# A nanobody against the helical face of a DUF2019 protein

The surface covered by this nanobody lay on a DUF2019 domain-containing protein from Colwelliaceae. It was built mostly from helices, with aromatic and other nonpolar side chains set among polar and charged ones, and an acidic loop alongside.

The target sequence, possibly one domain of the full protein: MDDFIELADLHTATDYADKNSVKNANVVADKMSEIVNSLNSSTEVEKYLSLLTHPNAGSWVAFLLADLSTISKKQKDLCIKKVKSIADGDDVNSFGAQMWLSERGF

The starting nanobody, 118 residues long: QVKLEESGGGLVQAGGSLRLSCAASGRPSEIRGGGWFRQTPGKERELVAAISIHGDNEHYADSVKGRFTISRDNAKSTVYLQMNSLKPEDTAVYYCAAFKSFIELDYWGPGTQVTVSS

Here is the predicted structure of the unmutated complex.
Amino acid sequence: MDDFIELADLHTATDYADKNSVKNANVVADKMSEIVNSLNSSTEVEKYLSLLTHPNAGSWVAFLLADLSTISKKQKDLCIKKVKSIADGDDVNSFGAQMWLSERGF
Amino acid sequence: QVKLEESGGGLVQAGGSLRLSCAASGRPSEIRGGGWFRQTPGKERELVAAISIHGDNEHYADSVKGRFTISRDNAKSTVYLQMNSLKPEDTAVYYCAAFKSFIELDYWGPGTQVTVSS
Repeated sequence: MDDFIELADLHTATDYADKNSVKNANVVADKMSEIVNSLNSSTEVEKYLSLLTHPNAGSWVAFLLADLSTISKKQKDLCIKKVKSIADGDDVNSFGAQMWLSERGF
Repeated sequence: QVKLEESGGGLVQAGGSLRLSCAASGRPSEIRGGGWFRQTPGKERELVAAISIHGDNEHYADSVKGRFTISRDNAKSTVYLQMNSLKPEDTAVYYCAAFKSFIELDYWGPGTQVTVSS
């Protein structure tokens, strides 16, 4: 779980004027997806849900966990609430959240 | 993997129009949406406009609503930004970005300068 937080912090530090930094951001995003896709129990999902309030990791957790087949309805509803909160903002993640909700009929 | 290339920037008089193009190559089937960001000196990048690959969702910043139109041509893997009634405050570097996943558009073009003179 500390590895996931470090990856989220690294992605947040991306320098978009530096093309190598941007390439590394894509590698970091893939690693976060790999970690979440390896979770195979509702207990492990619950452990990661504690990060929903984390400043850098919270959005990643909400998006990545919500699509897991092992997530419970209650756990998924928490992720959807976070995604809706992001969608109400006006930053780059707000567009992603709006698209994510629209594709899923929310 | 996915490469984005912007074109259509330049110098234009206030009240004029420009059309930006963003062509995607590599793995365009992984793209779920596209958009345009802009950055002025000393400010953070702002989302200007975005569109889903299926065309059923569009988003515009309040500062450009009614003046800018985003569109897409999926056969060419290209996203367009039609900018009408340009103002000096629209002067910025405009970046095409592709939305592959849910967070922080994954792919960026190198940017194209738009300058609106009064």

All structures and binding outcomes here were predicted by computer, and none was measured. At each step a script made changes to the best design so far, called the reference. Residues are numbered sequentially along each chain, without an antibody numbering scheme.

## CDR3 and the neighbouring loops

The first step changed binder Arg32 to Lys in CDR1, with Phe99 to His and Phe102 to Ser in CDR3. The starting nanobody had no reliable placement on the target, so the old residues had no contacts to assign. The variant underperformed in silico. It could not be placed either, which left the cause unclear.

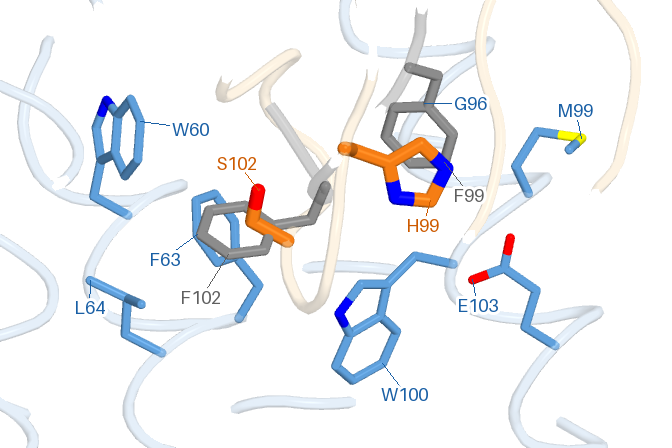
Binder Phe102 to Ser and Phe99 to His near target Trp60, Phe63, Met99 and Trp100, with old side chains gray, new ones orange and target residues blue. Each close-up shows one of several predicted models, with close polar atoms joined by dashes; the text counts only contacts that most of the models share.

Next came binder Phe102 to Ser alone, again with no known partner for the ring. This was predicted to be neutral, and the binding mode stayed unresolved. The earlier loss therefore probably involved Lys32 or His99.

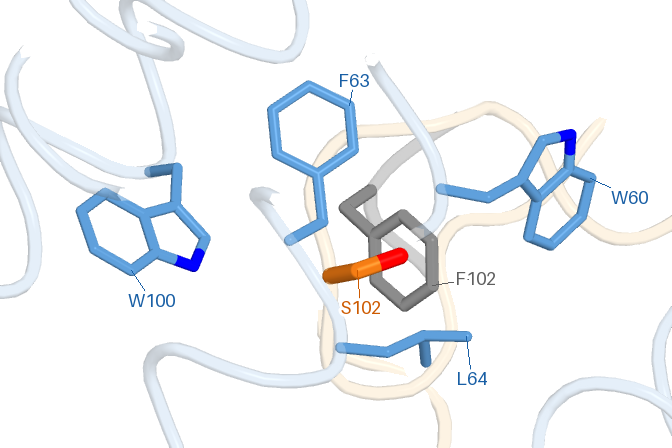
Binder Phe102 to Ser, with target Trp60, Phe63, Leu64 and Trp100.

The third step changed binder Asp106 to Thr, at another CDR3 position without defined contacts. Predicted affinity stayed about level. Removing the negative charge did not settle the nanobody on the target.

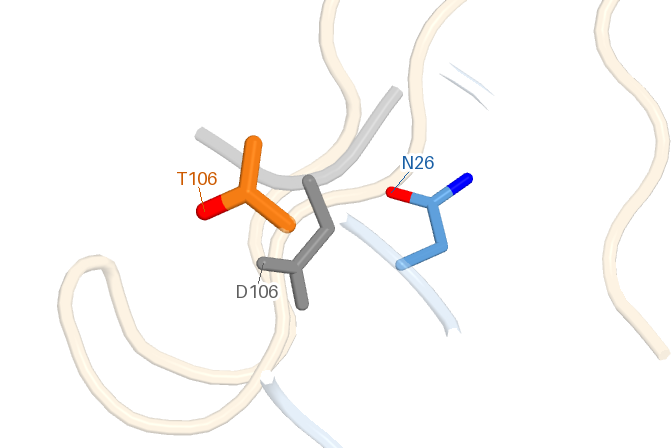
Binder Asp106 to Thr beside target Asn26.

All three binder loops were then altered, through Arg32 to His, Ser52 to Pro and Leu105 to Thr; none of the old residues had an assignable partner. The combination was predicted to be deleterious. Proline may have strained CDR2, but there was no dependable complex in which to check that.

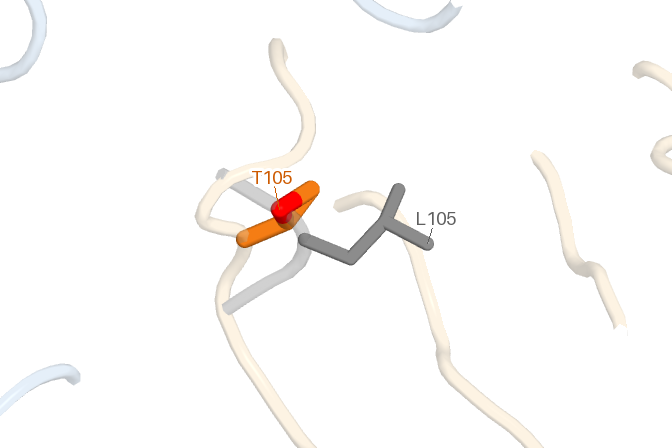
Binder Leu105 to Thr, with the old binder overlaid on the new pose and no target residue near enough to draw.

Still working from the unplaced starting design, the fifth step changed binder Phe102 to Trp and Glu104 to Phe. The pair was predicted to be neutral. Extra aromatic surface in CDR3 produced no clear binding mode, and the start remained the reference.

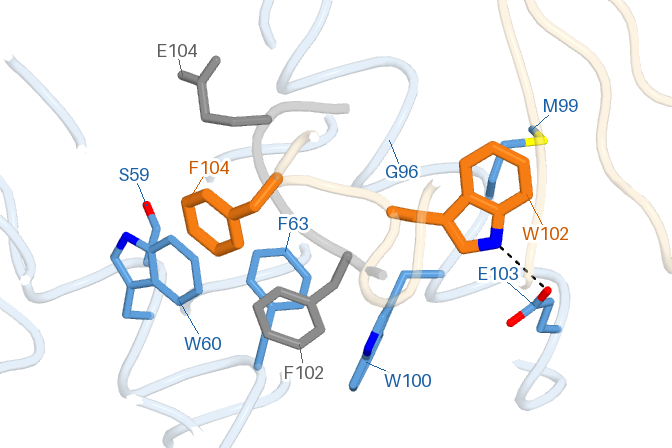
Binder Phe102 to Trp and Glu104 to Phe, with target Trp60, Phe63, Met99 and Trp100.

The sixth step combined binder Asn57 to Val in CDR2 with Phe99 to Trp and Phe102 to Ser, all at positions whose contacts were unknown. Predicted affinity increased, and this became the reference. The nanobody now had a well-defined position: its Val57 rested on target Phe95 and Gln98, its Trp99 on target Phe95 and Met99, and its Ser102 on target Met99 and Trp100. Valine and the broad indole plausibly helped bury the target's phenylalanine, although this step could not divide the credit among the three changes.

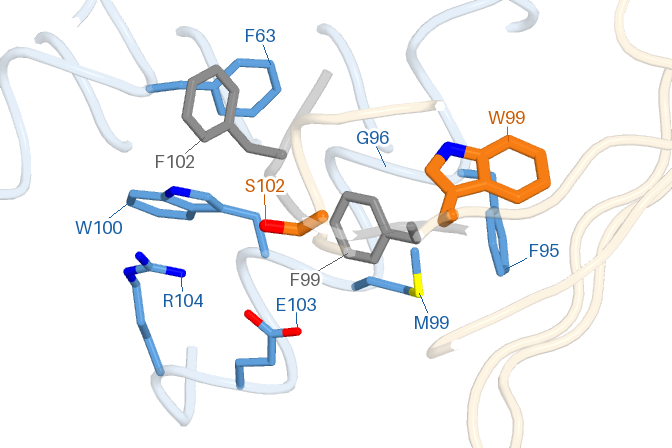
Binder Phe102 to Ser and Phe99 to Trp, with target Phe95, Met99, Trp100 and Glu103.

Binder Asp106, which only grazed target Val22 and Asn26, was next changed to Glu. The variant outperformed the reference in silico and replaced it. The longer side chain kept the charge but made no persistent contact with the target, so the contacts did not explain the gain.

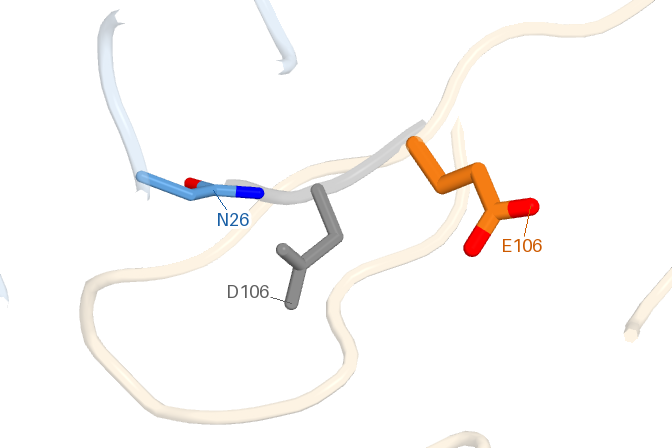
Binder Asp106 to Glu beside target Asn26.

## The aromatic patches and their margins

The eighth step changed binder Gly33 to Ala, His59 to Leu and Glu104 to Lys. The glycine had brushed target Met99, while the histidine had hydrogen-bonded to target Asp90 and Gln98 and leaned on Phe95. The glutamate had lain against target Asn26, near the like charge of Asp30.

Together these were predicted to be neutral and were not kept. Binder Ala33 packed against target Phe95 and Met99, Leu59 against target Asp90, Ser94 and Phe95, and Lys104 formed a salt bridge with target Asp30. Better packing and charge pairing may have been offset by the loss of the histidine's hydrogen bonds.

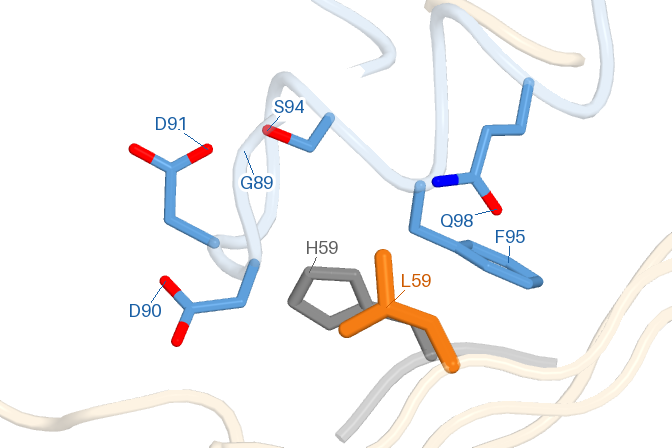
Binder His59 to Leu, with target Asp90, Ser94, Phe95 and Gln98.

In CDR3, binder Ile103 sat against target Trp60 and Phe63. When it was changed to Leu, predicted affinity decreased. Leucine kept the contact with Phe63 but lost the one with Trp60. Since the two side chains are isomers, the difference probably came from shape, with branching next to the backbone fitting better here.

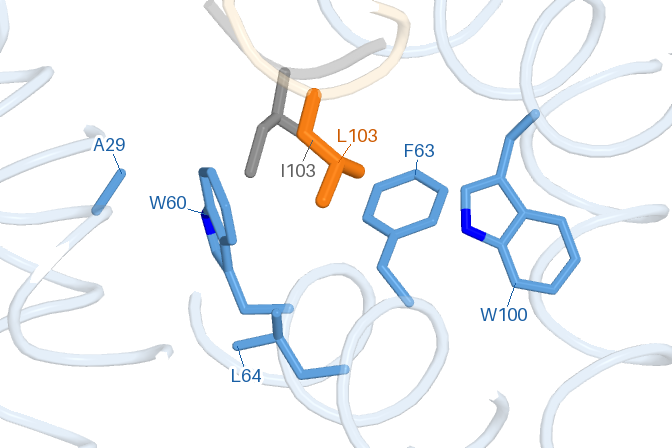
Binder Ile103 to Leu among target Trp60, Phe63, Leu64 and Trp100.

The tenth step changed binder Ile51 to Pro and Glu58 to Arg in CDR2, and Tyr107 to Leu in CDR3. The old residues made only glancing contacts, respectively with target Phe95, with Gln98, and with Lys19 and Val22. The set was predicted to be strongly deleterious, and the nanobody could no longer be placed reliably. Proline lacks a backbone amide hydrogen and may have disrupted the strand leading into CDR2, though its effect was not isolated.

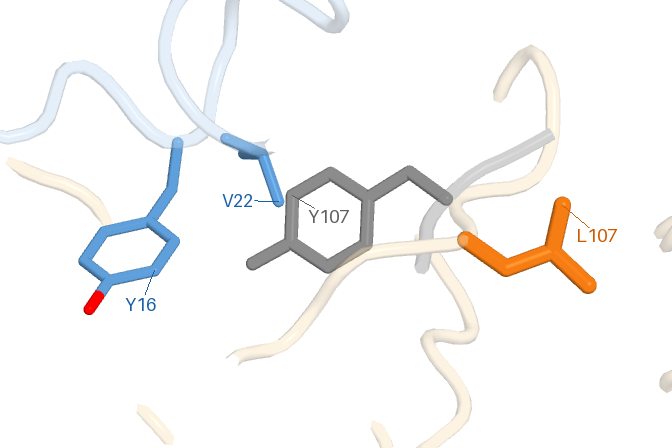
Binder Tyr107 to Leu near target Tyr16 and Val22, with the variant overlaid on the reference pose.

Binder Trp99, which covered target Phe95 and Met99, was then changed back to Phe. Predicted affinity decreased sharply. The smaller ring still reached target Phe95 but no longer Met99. This single reversion showed that the tryptophan mattered in its own right, most likely because an indole could span both side chains.

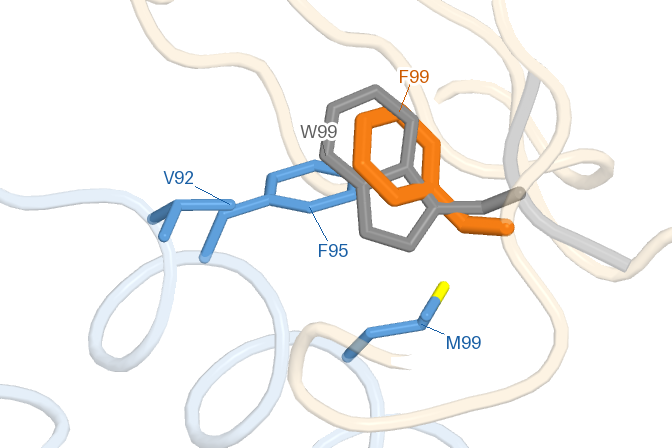
Binder Trp99 to Phe, with target Val92, Phe95 and Met99.

The twelfth step paired binder Glu58 to Tyr with Tyr107 to Leu, returning to the residues that skimmed target Gln98 and the Lys19 and Val22 pair. This variant underperformed in silico. Binder Tyr58 made only light contact with target Phe95 and Gln98, and Leu107 had no lasting partner, although Val57 gained target Met99. The tyrosine at 107 may have supported CDR3, but either change could have been responsible.

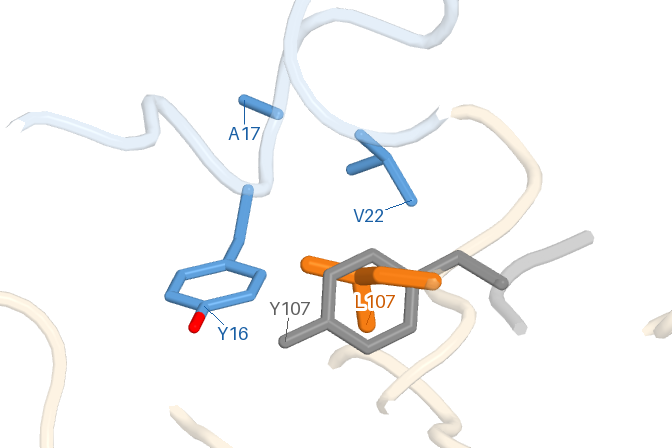
Binder Tyr107 to Leu, with target Tyr16, Ala17 and Val22.

Binder Ile103 to Val and Glu104 to Phe followed, replacing the residue on target Trp60 and Phe63 and its neighbour on target Asn26. The result was a large decrease in predicted affinity. The nanobody shifted, with its Val103 touching only target Phe63 and its Phe104 lying on target Trp60 and Phe63. The new ring may have competed for the isoleucine's former site and drawn the loop out of position.

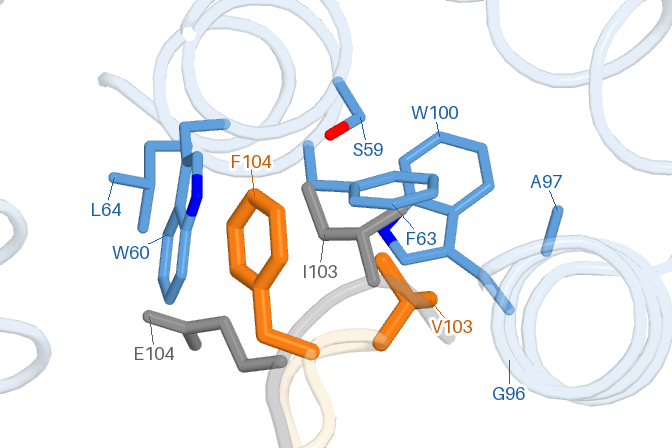
Binder Ile103 to Val and Glu104 to Phe near target Trp60, Phe63 and Trp100, with the old binder overlaid on the new pose.

The fourteenth step changed binder Ala50 to His, Glu104 to Leu and Leu105 to Val. The alanine had packed against target Phe95 and the glutamate against Asn26, while the leucine had touched target Tyr16 and made a backbone hydrogen bond to Asn26. The variant underperformed by a wide margin in silico, and no trustworthy complex remained. Histidine may have been too bulky beside target Phe95, but the CDR3 changes could equally have contributed.

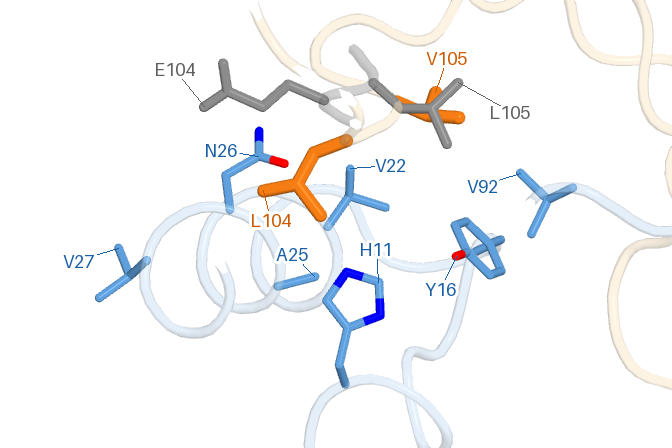
Binder Glu104 to Leu and Leu105 to Val near target Tyr16, Val22 and Asn26, with the variant overlaid on the reference pose.

## The charged residues on the helices

Next, binder Arg32 was changed to Asp and Asp56 to Glu. The arginine had formed a salt bridge with target Glu103, and the aspartate a hydrogen bond with target Ser102. The pair was predicted to be highly deleterious. Binder Glu56 kept that hydrogen bond, but the nanobody moved, and its Asp32 now paired with target Arg104 and touched Trp100. Binder Val57 lost target Gln98, and binder Ser102 lost target Trp100. The charge reversal seemed the likelier cause, with the new contacts failing to make up for the old.

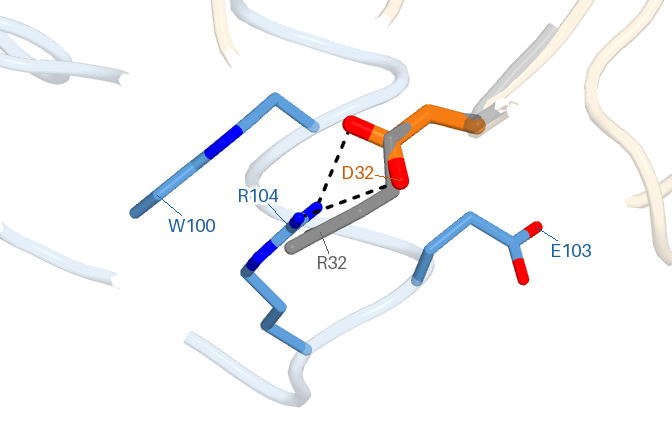
Binder Arg32 to Asp near target Trp100, Glu103 and Arg104, with the old binder overlaid on the new pose.

The sixteenth step changed binder Gly55 to Leu in CDR2 and Glu104 to Arg. The glycine had no regular partner, and the glutamate still lay on target Asn26, close to Asp30. The changes were predicted to be beneficial, and both entered the reference.

Binder Leu55 packed against target Met99. Binder Arg104 formed a salt bridge with target Asp30, rested on Ala29 and hydrogen-bonded to the backbone of Asn26. Elsewhere, binder Glu106 settled against target Asn26, while binder Asp56 lost its bond to target Ser102. Turning repulsion into attraction probably helped. Lysine had made the same bridge in a neutral combination, however, so arginine's additional contacts, the new leucine or the retained His59 may also have counted.

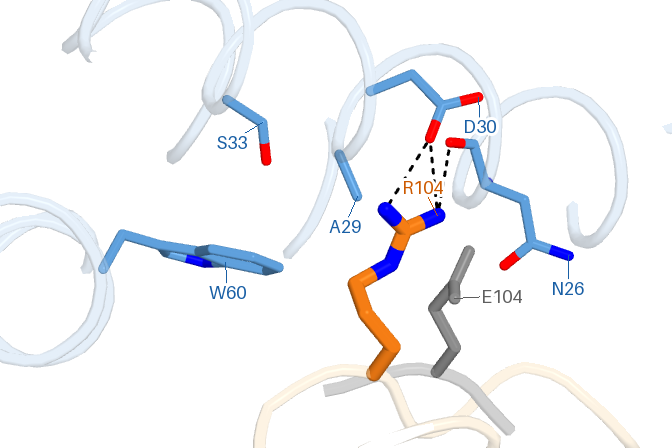
Binder Glu104 to Arg, with target Asn26, Ala29 and Asp30.

In this reference, binder Arg32 merely brushed target Met99. Changing it to His decreased predicted affinity steeply. Histidine made the same faint contact, so the contacts offered no explanation. Arginine might have supported the binder's loops or supplied longer-range attraction to an acidic target.

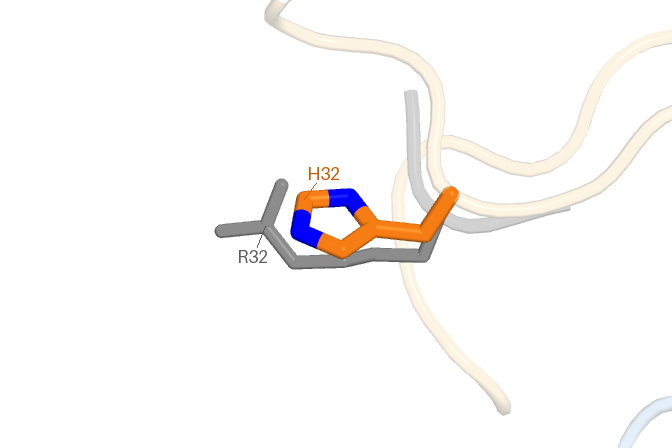
Binder Arg32 to His, with no target residue near enough to draw.

Binder Arg104, engaged with target Asn26, Ala29 and Asp30, was then changed to Gln. The variant greatly underperformed in silico. Glutamine made only a hydrogen bond to target Asp30, and binder Glu106 lost both its packing and its backbone hydrogen bond to target Asn26. Arginine's charge and reach apparently held this whole stretch of CDR3 against the helix.

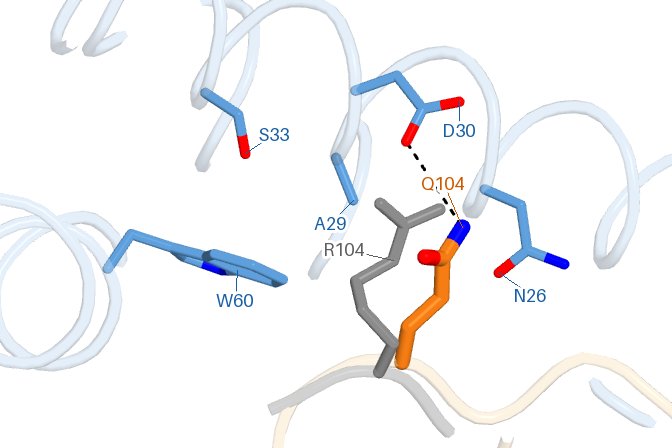
Binder Arg104 to Gln, with target Asn26, Ala29 and Asp30.

The nineteenth step changed binder Ile51 to Val, Ser101 to Arg and Ser102 to Arg. The first two had lightly touched target Phe95 and Met99, respectively, while the third had nestled against target Met99 and Trp100 and hydrogen-bonded to Glu103. The combination was predicted to be severely deleterious.

In a displaced pose, binder Val51 still grazed target Phe95 and Arg101 grazed target Trp100. Binder Arg102 reached target Ala29, Ser33, Trp60 and Phe63 and formed a salt bridge with Asp30. Meanwhile CDR2 lost contacts with target Gln98 and Met99. The serine's niche probably could not accommodate arginine, although that change was not tested alone.

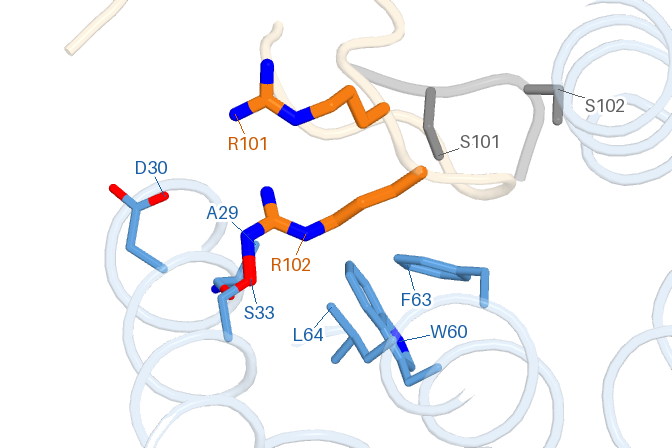
Binder Ser102 to Arg and Ser101 to Arg near target Asp30, Ser33, Trp60 and Phe63, with the old binder overlaid on the new pose.

## The whole interface

The best design was the one from the sixteenth step: QVKLEESGGGLVQAGGSLRLSCAASGRPSEIRGGGWFRQTPGKERELVAAISIHLDVEHYADSVKGRFTISRDNAKSTVYLQMNSLKPEDTAVYYCAAWKSSIRLEYWGPGTQVTVSS

It carried Gly55 to Leu, Asn57 to Val, Phe99 to Trp, Phe102 to Ser, Glu104 to Arg and Asp106 to Glu. It far outperformed the start in silico, and its interface was modelled with confidence. The binder's framework took part too, with Phe37 and Leu47 on target Val92, Arg45 and Trp108 on target Tyr16, and Asp62 on target Asp90.

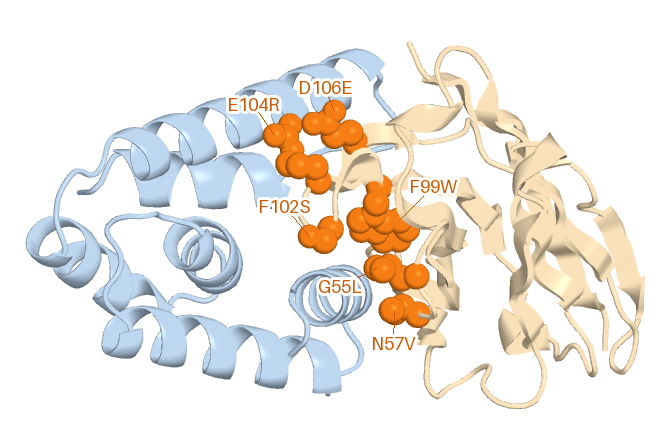
The whole final complex, with the target pale blue, the binder pale orange and side chains that differ from the start shown as orange spheres.

The predictions favored a binder that covered target Phe95 and Met99 with nonpolar side chains. Tryptophan at binder position 99 had the clearest support, surrounded by a small Ala50, aliphatic Leu55 and Val57, and a His59 that also hydrogen-bonded to target Gln98. Further along CDR3, they favored a small polar residue at 102, isoleucine at 103 against target Phe63, and arginine at 104 facing target Asp30. They also preferred binder Arg32 and Glu106, for reasons the contacts left uncertain.

The predictions argued against a smaller ring at binder position 99, a reshaped side chain at 103, and loss of the positive charge at 32 or 104. With less certainty, since these came in combinations, they also disfavored proline in CDR2, bulk at 50, arginines at 101 and 102, and replacement of Tyr107.